# Changes to a minibinder against a bacterial phosphatase

The target is a bacterial protein of the low molecular weight phosphatase family.

Target sequence: MKIAFISTKNAVRSIMAEAVAKKISRLALLTPEIYSAGVEPAQEVWEEVIALLKEKGYPAENLRPKGVDSIPYDQVDVLITLSPEARDRCPYSEGHMRREHWVLEEPSSMKREELSRLLEQIENLVRNLFKIS

Starting binder sequence: QLIKISDEDYSGYNVIYDYDDGKYYVYDPDGDKYEAEVLNDEKDYSYYYVFYNESDGKYYVYFSDRPQ

Folding the sequences together gives this model.
Amino acid sequence: MKIAFISTKNAVRSIMAEAVAKKISRLALLTPEIYSAGVEPAQEVWEEVIALLKEKGYPAENLRPKGVDSIPYDQVDVLITLSPEARDRCPYSEGHMRREHWVLEEPSSMKREELSRLLEQIENLVRNLFKIS
Amino acid sequence: QLIKISDEDYSGYNVIYDYDDGKYYVYDPDGDKYEAEVLNDEKDYSYYYVFYNESDGKYYVYFSDRPQ
């Protein structure tokens, strides 16, 4: 099973979702392929996001912003959009068996406390996606 | 008509849109899923707010480009 998390910049929201989904799926003994991308990728992941993920024990290696063209978009089974721009710009594909939009606040003004709350929201949404209580 | 909006804080609720049935849902902190109705037709948003109407037992979502 292939799952893709798409946001605008792939620097905060979809980066968090990728890291969280990789860890939670391993703990649940699931083996999905987890991808993330941005419709307008940034130059780098926020340093504060990497630090927060490491502090919380999430995998943070090889997390980098990338475009949708760098992932197997048409072959993903589950597409999750994390921003209004991604929601509107991600095309339909016959390969997508499931598609959701997650309503998340845009992070441009967030400090550490807001980023931590965003991570908690994403943790809960990922658990719900995998049907984990 | 009596409309009673709960004064509880729903900022910890998560909101999703499901393309299979074309509906919005909210998840409470325990992971229980409830259908939600969008109060406005705003497609672009910076913020969103969740309300519960005690009179009809339904969750509602309001999208905003401003904090409230």

All structures and binding outcomes here are computed predictions, and none has been measured.

## Round 1: Tyr13Glu + Tyr48Ser

Binder loop residue Tyr13 grazes target Gln121. Tyr48, on strand 4, rests against target Val103 and Leu104 and hydrogen-bonds to Gln121 and the Val103 backbone.

Swap in Tyr13Glu + Tyr48Ser and the binder ends up much weaker in the prediction, so the starting design remains the baseline. The variant cannot be placed reliably on the target. Losing the well-connected Tyr48 ring is the likelier cause, though the changes are not separated.

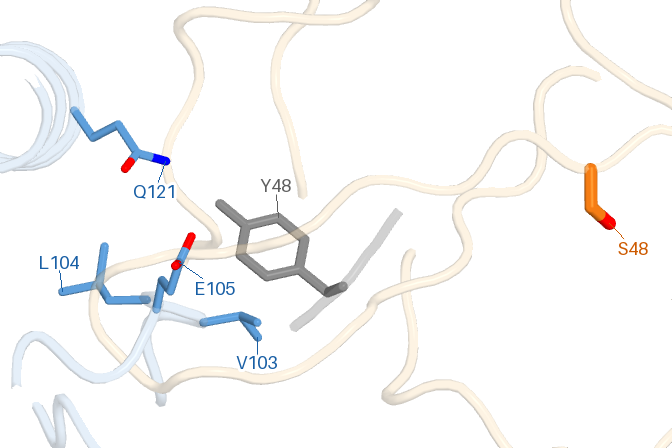
Tyr48Ser is overlaid on the earlier pose near target Val103, Leu104 and Gln121, with the old side chain gray, the new one orange and target residues blue. Here and below, any dashes link polar atoms that lie close in one sampled model; only those that persist from model to model count as bonds in the text.

## Round 2: Tyr47Val + Tyr48Leu

On binder strand 4, Tyr47 lies against target Glu105, while Tyr48 reaches target Val103, Leu104 and Gln121.

The binder bearing Tyr47Val + Tyr48Leu is predicted to underperform the baseline, and both tyrosines stay. It docks differently, with Val47 against target Asp88 and Leu48 against target Arg99. The smaller aliphatic side chains apparently cannot hold the original arrangement.

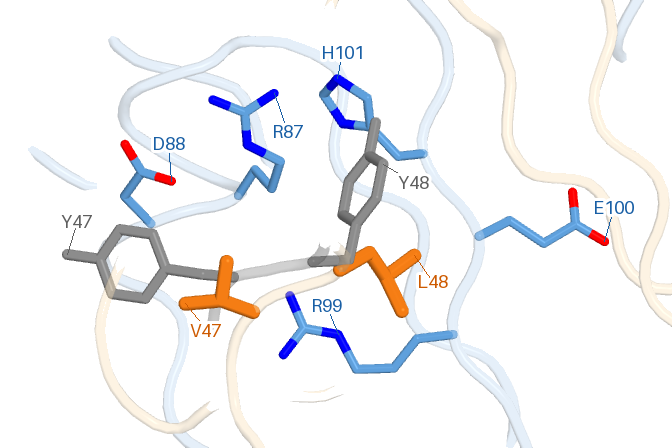
Tyr47Val + Tyr48Leu is shown near target Asp88 and Arg99, with the old binder laid onto the new pose.

## Round 3: Tyr19Met

Binder loop residue Tyr19 makes a backbone hydrogen bond with target Arg99 and leans on Arg99 and Glu100.

By the model's reckoning, the Tyr19Met variant is a much stronger binder, and it becomes the baseline. Met19 keeps those contacts and adds target His101. Binder Asp20 gains a hydrogen bond to the target Arg99 backbone, while binder Asn14 leaves target Gln121. Flexible methionine probably fits here better than a rigid ring.

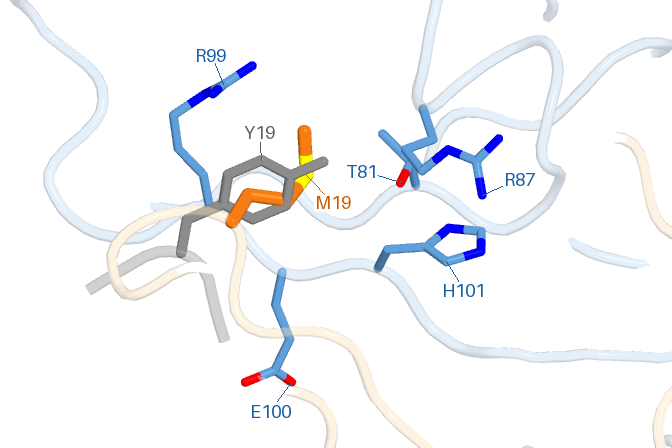
Tyr19Met is shown with target Arg99, Glu100 and His101.

## Round 4: Tyr17Gln

Tyr17, on binder strand 1, pairs backbone to backbone with target His101 and also rests against it.

Carrying Tyr17Gln, the binder is expected to bind worse than the baseline, so the change is dropped. Gln17 keeps the pairing and hydrogen-bonds to target Arg87, but the pose shifts and binder Tyr45 leaves target Pro84. The new bond seems not to replace the lost packing against His101.

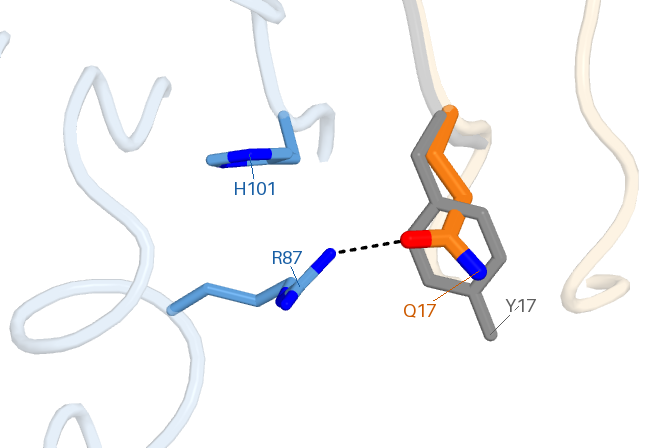
Tyr17Gln is shown with target Arg87 and His101.

## Round 5: Tyr48Ile

Binder Tyr48 contacts target Val103 and Leu104, with hydrogen bonds to Gln121 and the Val103 backbone.

Swap in Tyr48Ile and predicted binding ends up far weaker, so Tyr48 stays. Ile48 retains only nonpolar contact with Val103, and binder Tyr45 loses its hydrogen bond to target His101. Hydrophobicity alone seems insufficient without tyrosine's reach and hydroxyl.

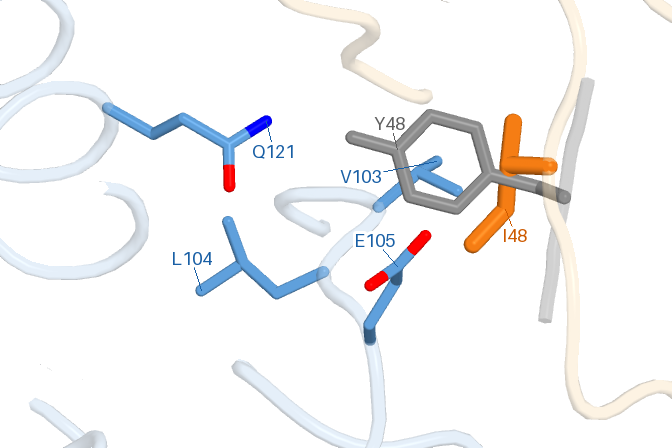
Tyr48Ile is shown with target Val103, Leu104 and Gln121.

## Round 6: Tyr10Arg + Ile16Met

Binder loop residue Tyr10 only brushes target Gln121. Ile16, on strand 1, sits against target Glu100 and Trp102.

The binder bearing Tyr10Arg + Ile16Met outperforms the baseline in the model, and both changes carry forward. Arg10 forms a salt bridge with target Glu105, and Met16 keeps isoleucine's partners. Binder Ser11 and Ser46 settle against target Gln121 and Glu106, respectively. The charge pair is a plausible contributor, but this round isolates neither change.

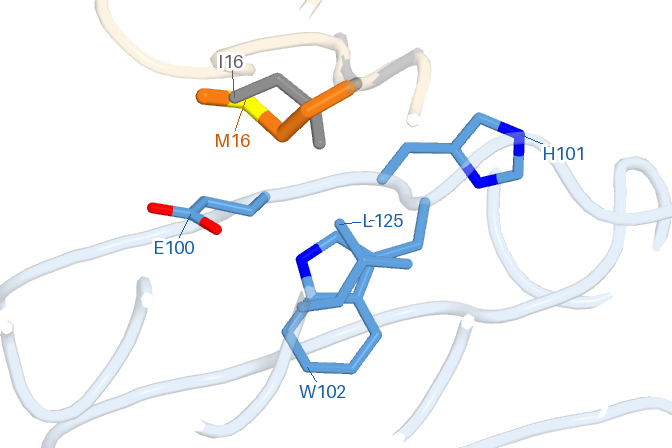
Ile16Met is shown with target Glu100 and Trp102.

## Round 7: Tyr17Gln + Tyr27Asp

Binder Tyr17 lies along target His101, and Tyr27, on strand 2, touches target Asn128.

By the model's reckoning, this variant is a much weaker binder than the baseline, which stands. Gln17 keeps only its backbone pairing, and Asp27 scarcely reaches target Leu125 and Asn128. Lost aromatic packing at both sites may explain the drop.

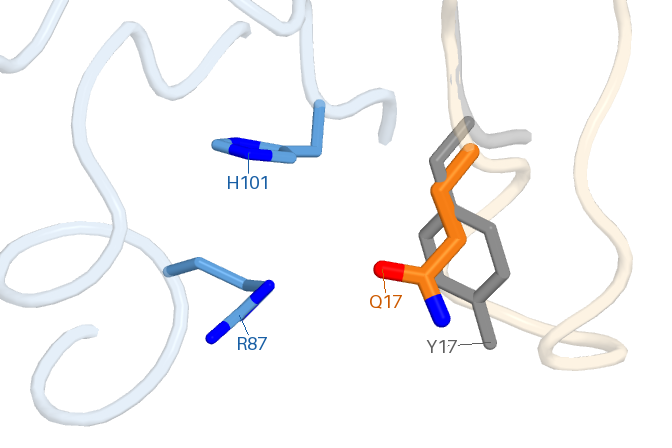
Tyr17Gln is shown beside target Arg87 and His101.

## Round 8: Met16Val + Ser46Thr

Binder Met16 contacts target Glu100 and Trp102. Ser46, on strand 4, nestles against target Glu106 and pairs with its backbone.

Carrying Met16Val + Ser46Thr, the binder is predicted to bind like the baseline, so neither change is adopted. Val16 has the same partners, and Thr46 preserves the backbone bond. Position 16 appears to accept several hydrophobic shapes.

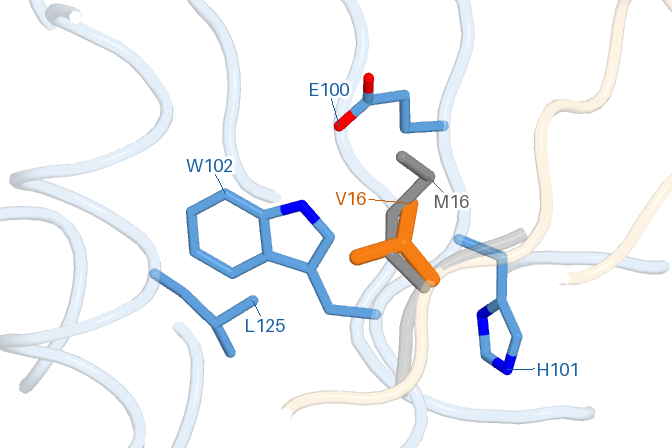
Met16Val is shown with target Glu100 and Trp102.

## Round 9: Arg66Leu

Binder loop residue Arg66 hydrogen-bonds to the backbone of target Glu106.

Swap in Arg66Leu and modelled binding ends up about level with the baseline, which is retained. Leu66 makes no lasting target contact, suggesting that the lost bond contributes little in this design.

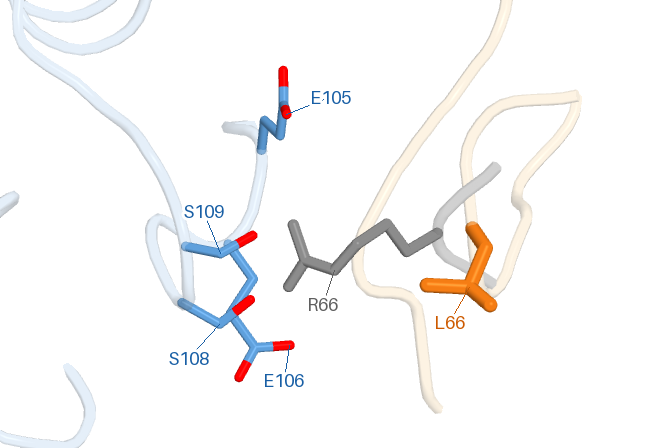
Arg66Leu is shown with target Glu105 and Glu106.

## Round 10: Asp44Val + Phe63His

Binder loop residue Asp44 lies near the like charge of target Glu85. Phe63, on strand 5, presses against target Val103.

The binder bearing Asp44Val + Phe63His is computed to fall far below the baseline and is set aside. Val44 skims target Pro84, and His63 has no stable partner. Losing hydrophobic cover over Val103 probably outweighs any relief from charge repulsion.

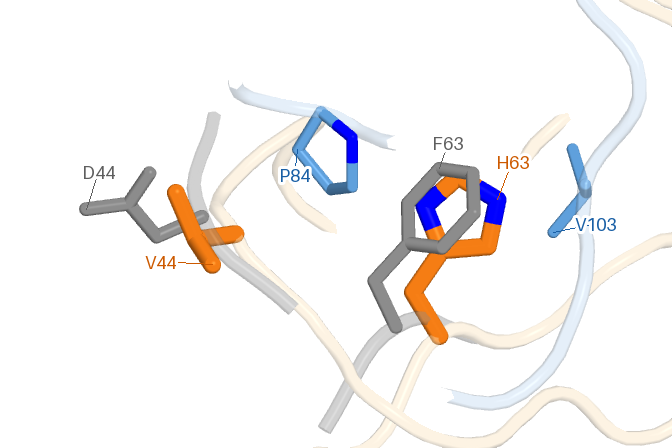
Asp44Val + Phe63His is shown with target Pro84 and Val103.

## Round 11: Arg10Ile

Binder Arg10 forms a salt bridge with target Glu105.

By the model's reckoning, the Arg10Ile variant binds far more weakly than the baseline, so arginine stays. Ile10 only grazes target Gln121, and binder Ser11 and Ser46 lose their packing. This single change supports a role for the salt bridge, perhaps also in steadying nearby contacts.

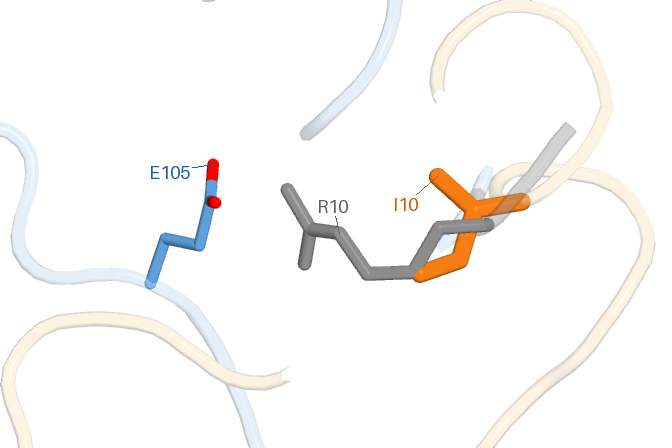
Arg10Ile is shown with target Glu105.

## Round 12: Arg10Tyr + Ser11Thr

Binder Arg10 pairs with target Glu105, and its loop neighbour Ser11 touches target Gln121.

Carrying Arg10Tyr + Ser11Thr, the binder is expected to bind much worse, and the baseline holds. Tyr10 lies against Glu105 and Gln121 but offers no positive charge, while Thr11 finds no consistent contact. Either loss could contribute.

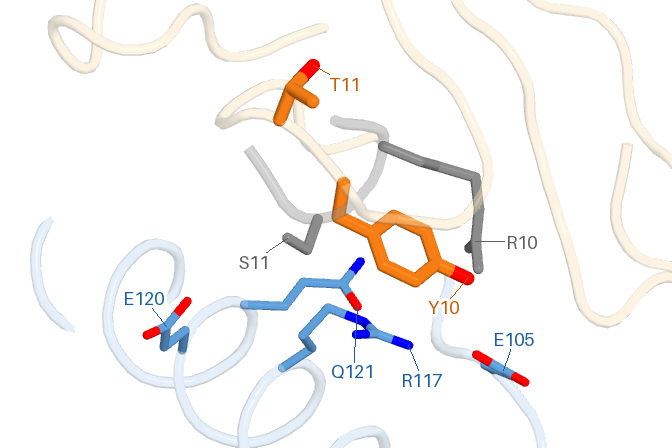
Arg10Tyr + Ser11Thr is shown with target Glu105, Glu120 and Gln121.

## Round 13: Asn14Gly + Lys43Pro

Asn14, on binder strand 1, rests on target Leu125. Binder loop residue Lys43 hydrogen-bonds through its backbone to target Arg87.

Swap in Asn14Gly + Lys43Pro and the binder ends up stronger in the prediction, becoming the new baseline. Gly14 hardly meets Leu125, and Pro43 keeps the Arg87 bond. Binder Ser11 gains hydrogen bonds to target Glu120 and Asn124. Glycine may let the nearby loop settle and proline may stiffen its own, but their shares are unresolved.

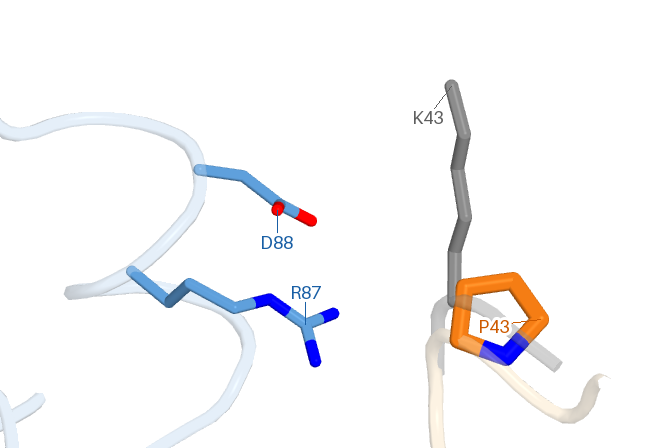
Lys43Pro is shown with target Arg87 and Asp88.

## Round 14: Arg10Pro + Met19Ala

Binder Arg10 bridges to target Glu105, while Met19 lies across target Arg99, Glu100 and His101.

The binder bearing Arg10Pro + Met19Ala is predicted to underperform the baseline by a wide margin and is dropped. No dependable bound arrangement emerges. Removing both the charge pair and methionine's packing is a plausible cause.

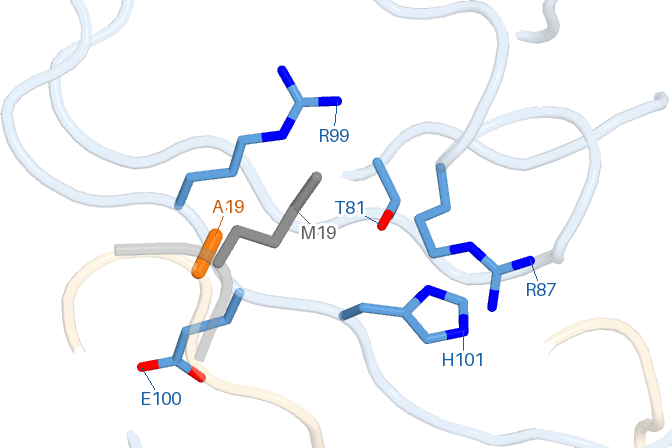
Met19Ala is shown with target Arg99, Glu100 and His101.

## Round 15: Tyr47Lys

Binder Tyr47 lies against target Glu105.

By the model's reckoning, the Tyr47Lys variant is a much weaker binder, and the baseline stays. Lys47 keeps the contact and adds a salt bridge to Glu105. However, binder Pro43 loses target Arg87, and binder Tyr45 loses target Pro84 and His101. The ring may support that adjoining loop in a way lysine cannot.

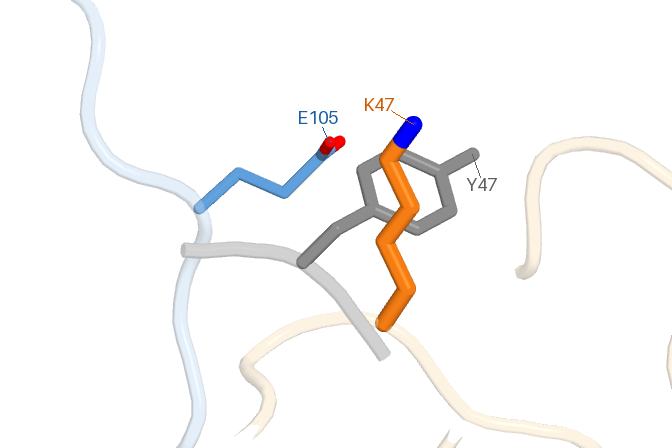
Tyr47Lys is shown with target Glu105.

## Round 16: Ser11Arg + Ser46Ala

Binder Ser11 touches target Arg117 and hydrogen-bonds to Glu120 and Asn124. Binder Ser46 pairs with the backbone of target Glu106.

Carrying Ser11Arg + Ser46Ala, the binder binds far worse than the baseline in the model, so both serines remain. Arg11 keeps only the backbone bond to Asn124, Ala46 loses its pairing, and binder Tyr45 loses its contacts. Arginine may be too bulky, or repelled by Arg117, although the alanine could matter as much.

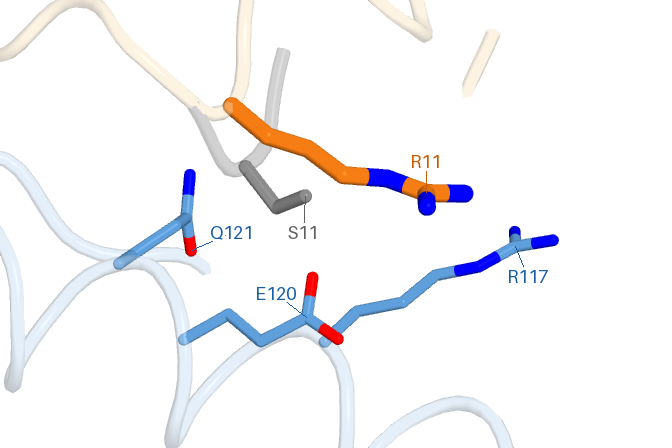
Ser11Arg is shown with target Arg117, Glu120 and Gln121.

## Round 17: Gly14Ala + Tyr45Phe

Binder Gly14 brushes target Leu125. Tyr45, in a binder loop, contacts target Pro84 and Val103 and hydrogen-bonds to His101.

Swap in Gly14Ala + Tyr45Phe and computed binding ends up much weaker, leaving the baseline unchanged. Ala14 rests on Leu125, Phe45 merely skims Val103, and binder Ser46 loses target Glu106. The missing hydroxyl may unseat the loop, or the added methyl may displace strand 1.

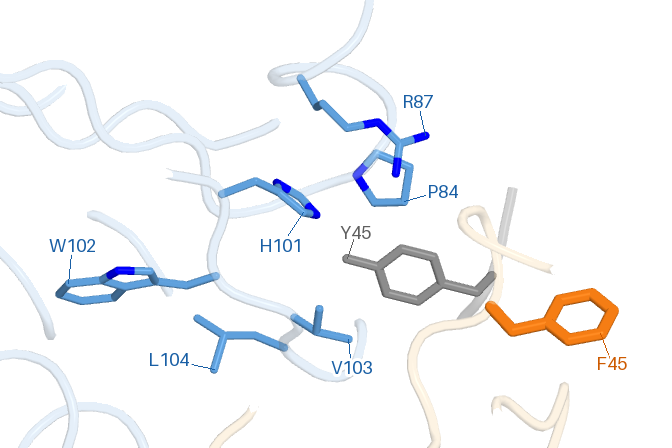
Tyr45Phe is shown with target Pro84, His101 and Val103.

## Round 18: Arg10His + Tyr47Ala

Binder Arg10 and Tyr47 both engage target Glu105, by charge and by packing, respectively.

The binder bearing Arg10His + Tyr47Ala is predicted to trail far behind the baseline and is not kept. His10 touches Glu105 without a salt bridge, Ala47 scarcely reaches it, and binder Ser11 loses its contacts. A mostly neutral histidine and a short alanine probably hold this acidic site poorly.

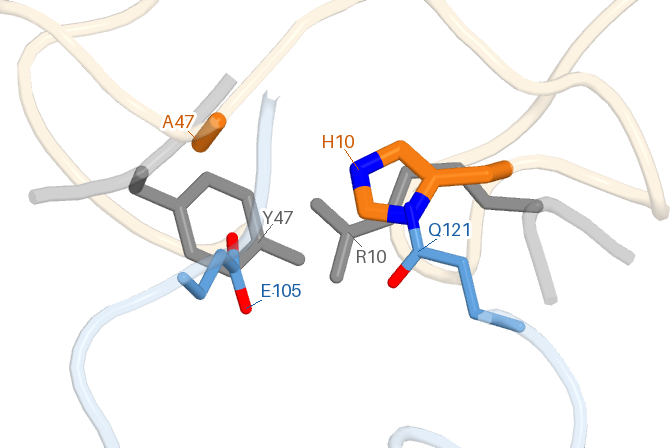
Arg10His + Tyr47Ala is shown with target Glu105 and Gln121.

## The best design and what the target wants

The best design comes from round 13 and carries Tyr10Arg + Asn14Gly + Ile16Met + Tyr19Met + Lys43Pro. It is predicted to bind far better than the start, with a confidently modelled interface.

Final binder sequence: QLIKISDEDRSGYGVMYDMDDGKYYVYDPDGDKYEAEVLNDEPDYSYYYVFYNESDGKYYVYFSDRPQ

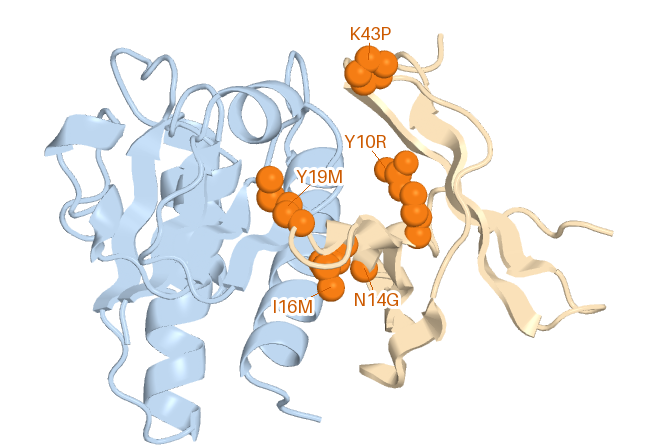
The final complex shows the target in pale blue and the binder in pale orange, with side chains that differ from the start as orange spheres.

The predictions favor a binder that pairs its backbone along the target from Arg99 to Glu106, using binder positions 15, 17, 19 and 46. Among binder side chains, single changes support flexible methionine at 19, arginine at 10 facing target Glu105, and tyrosines at 17, 47 and 48 against target His101, Glu105 and Val103, respectively.

Paired changes suggest, less firmly, keeping binder Tyr27, Tyr45 and Phe63 for aromatic packing, serine at 11 for hydrogen bonding, and Gly14 together with Pro43. Position 16 appears to accept various hydrophobic residues, 46 tolerates threonine, and 66 tolerates leucine in the design where it is tried.

The predictions disfavor removing the positive charge at 10 or replacing the rings at 17, 47 and 48 with the polar, charged or aliphatic side chains tried here. A new hydrogen bond or salt bridge is not expected to help when it costs the surrounding packing.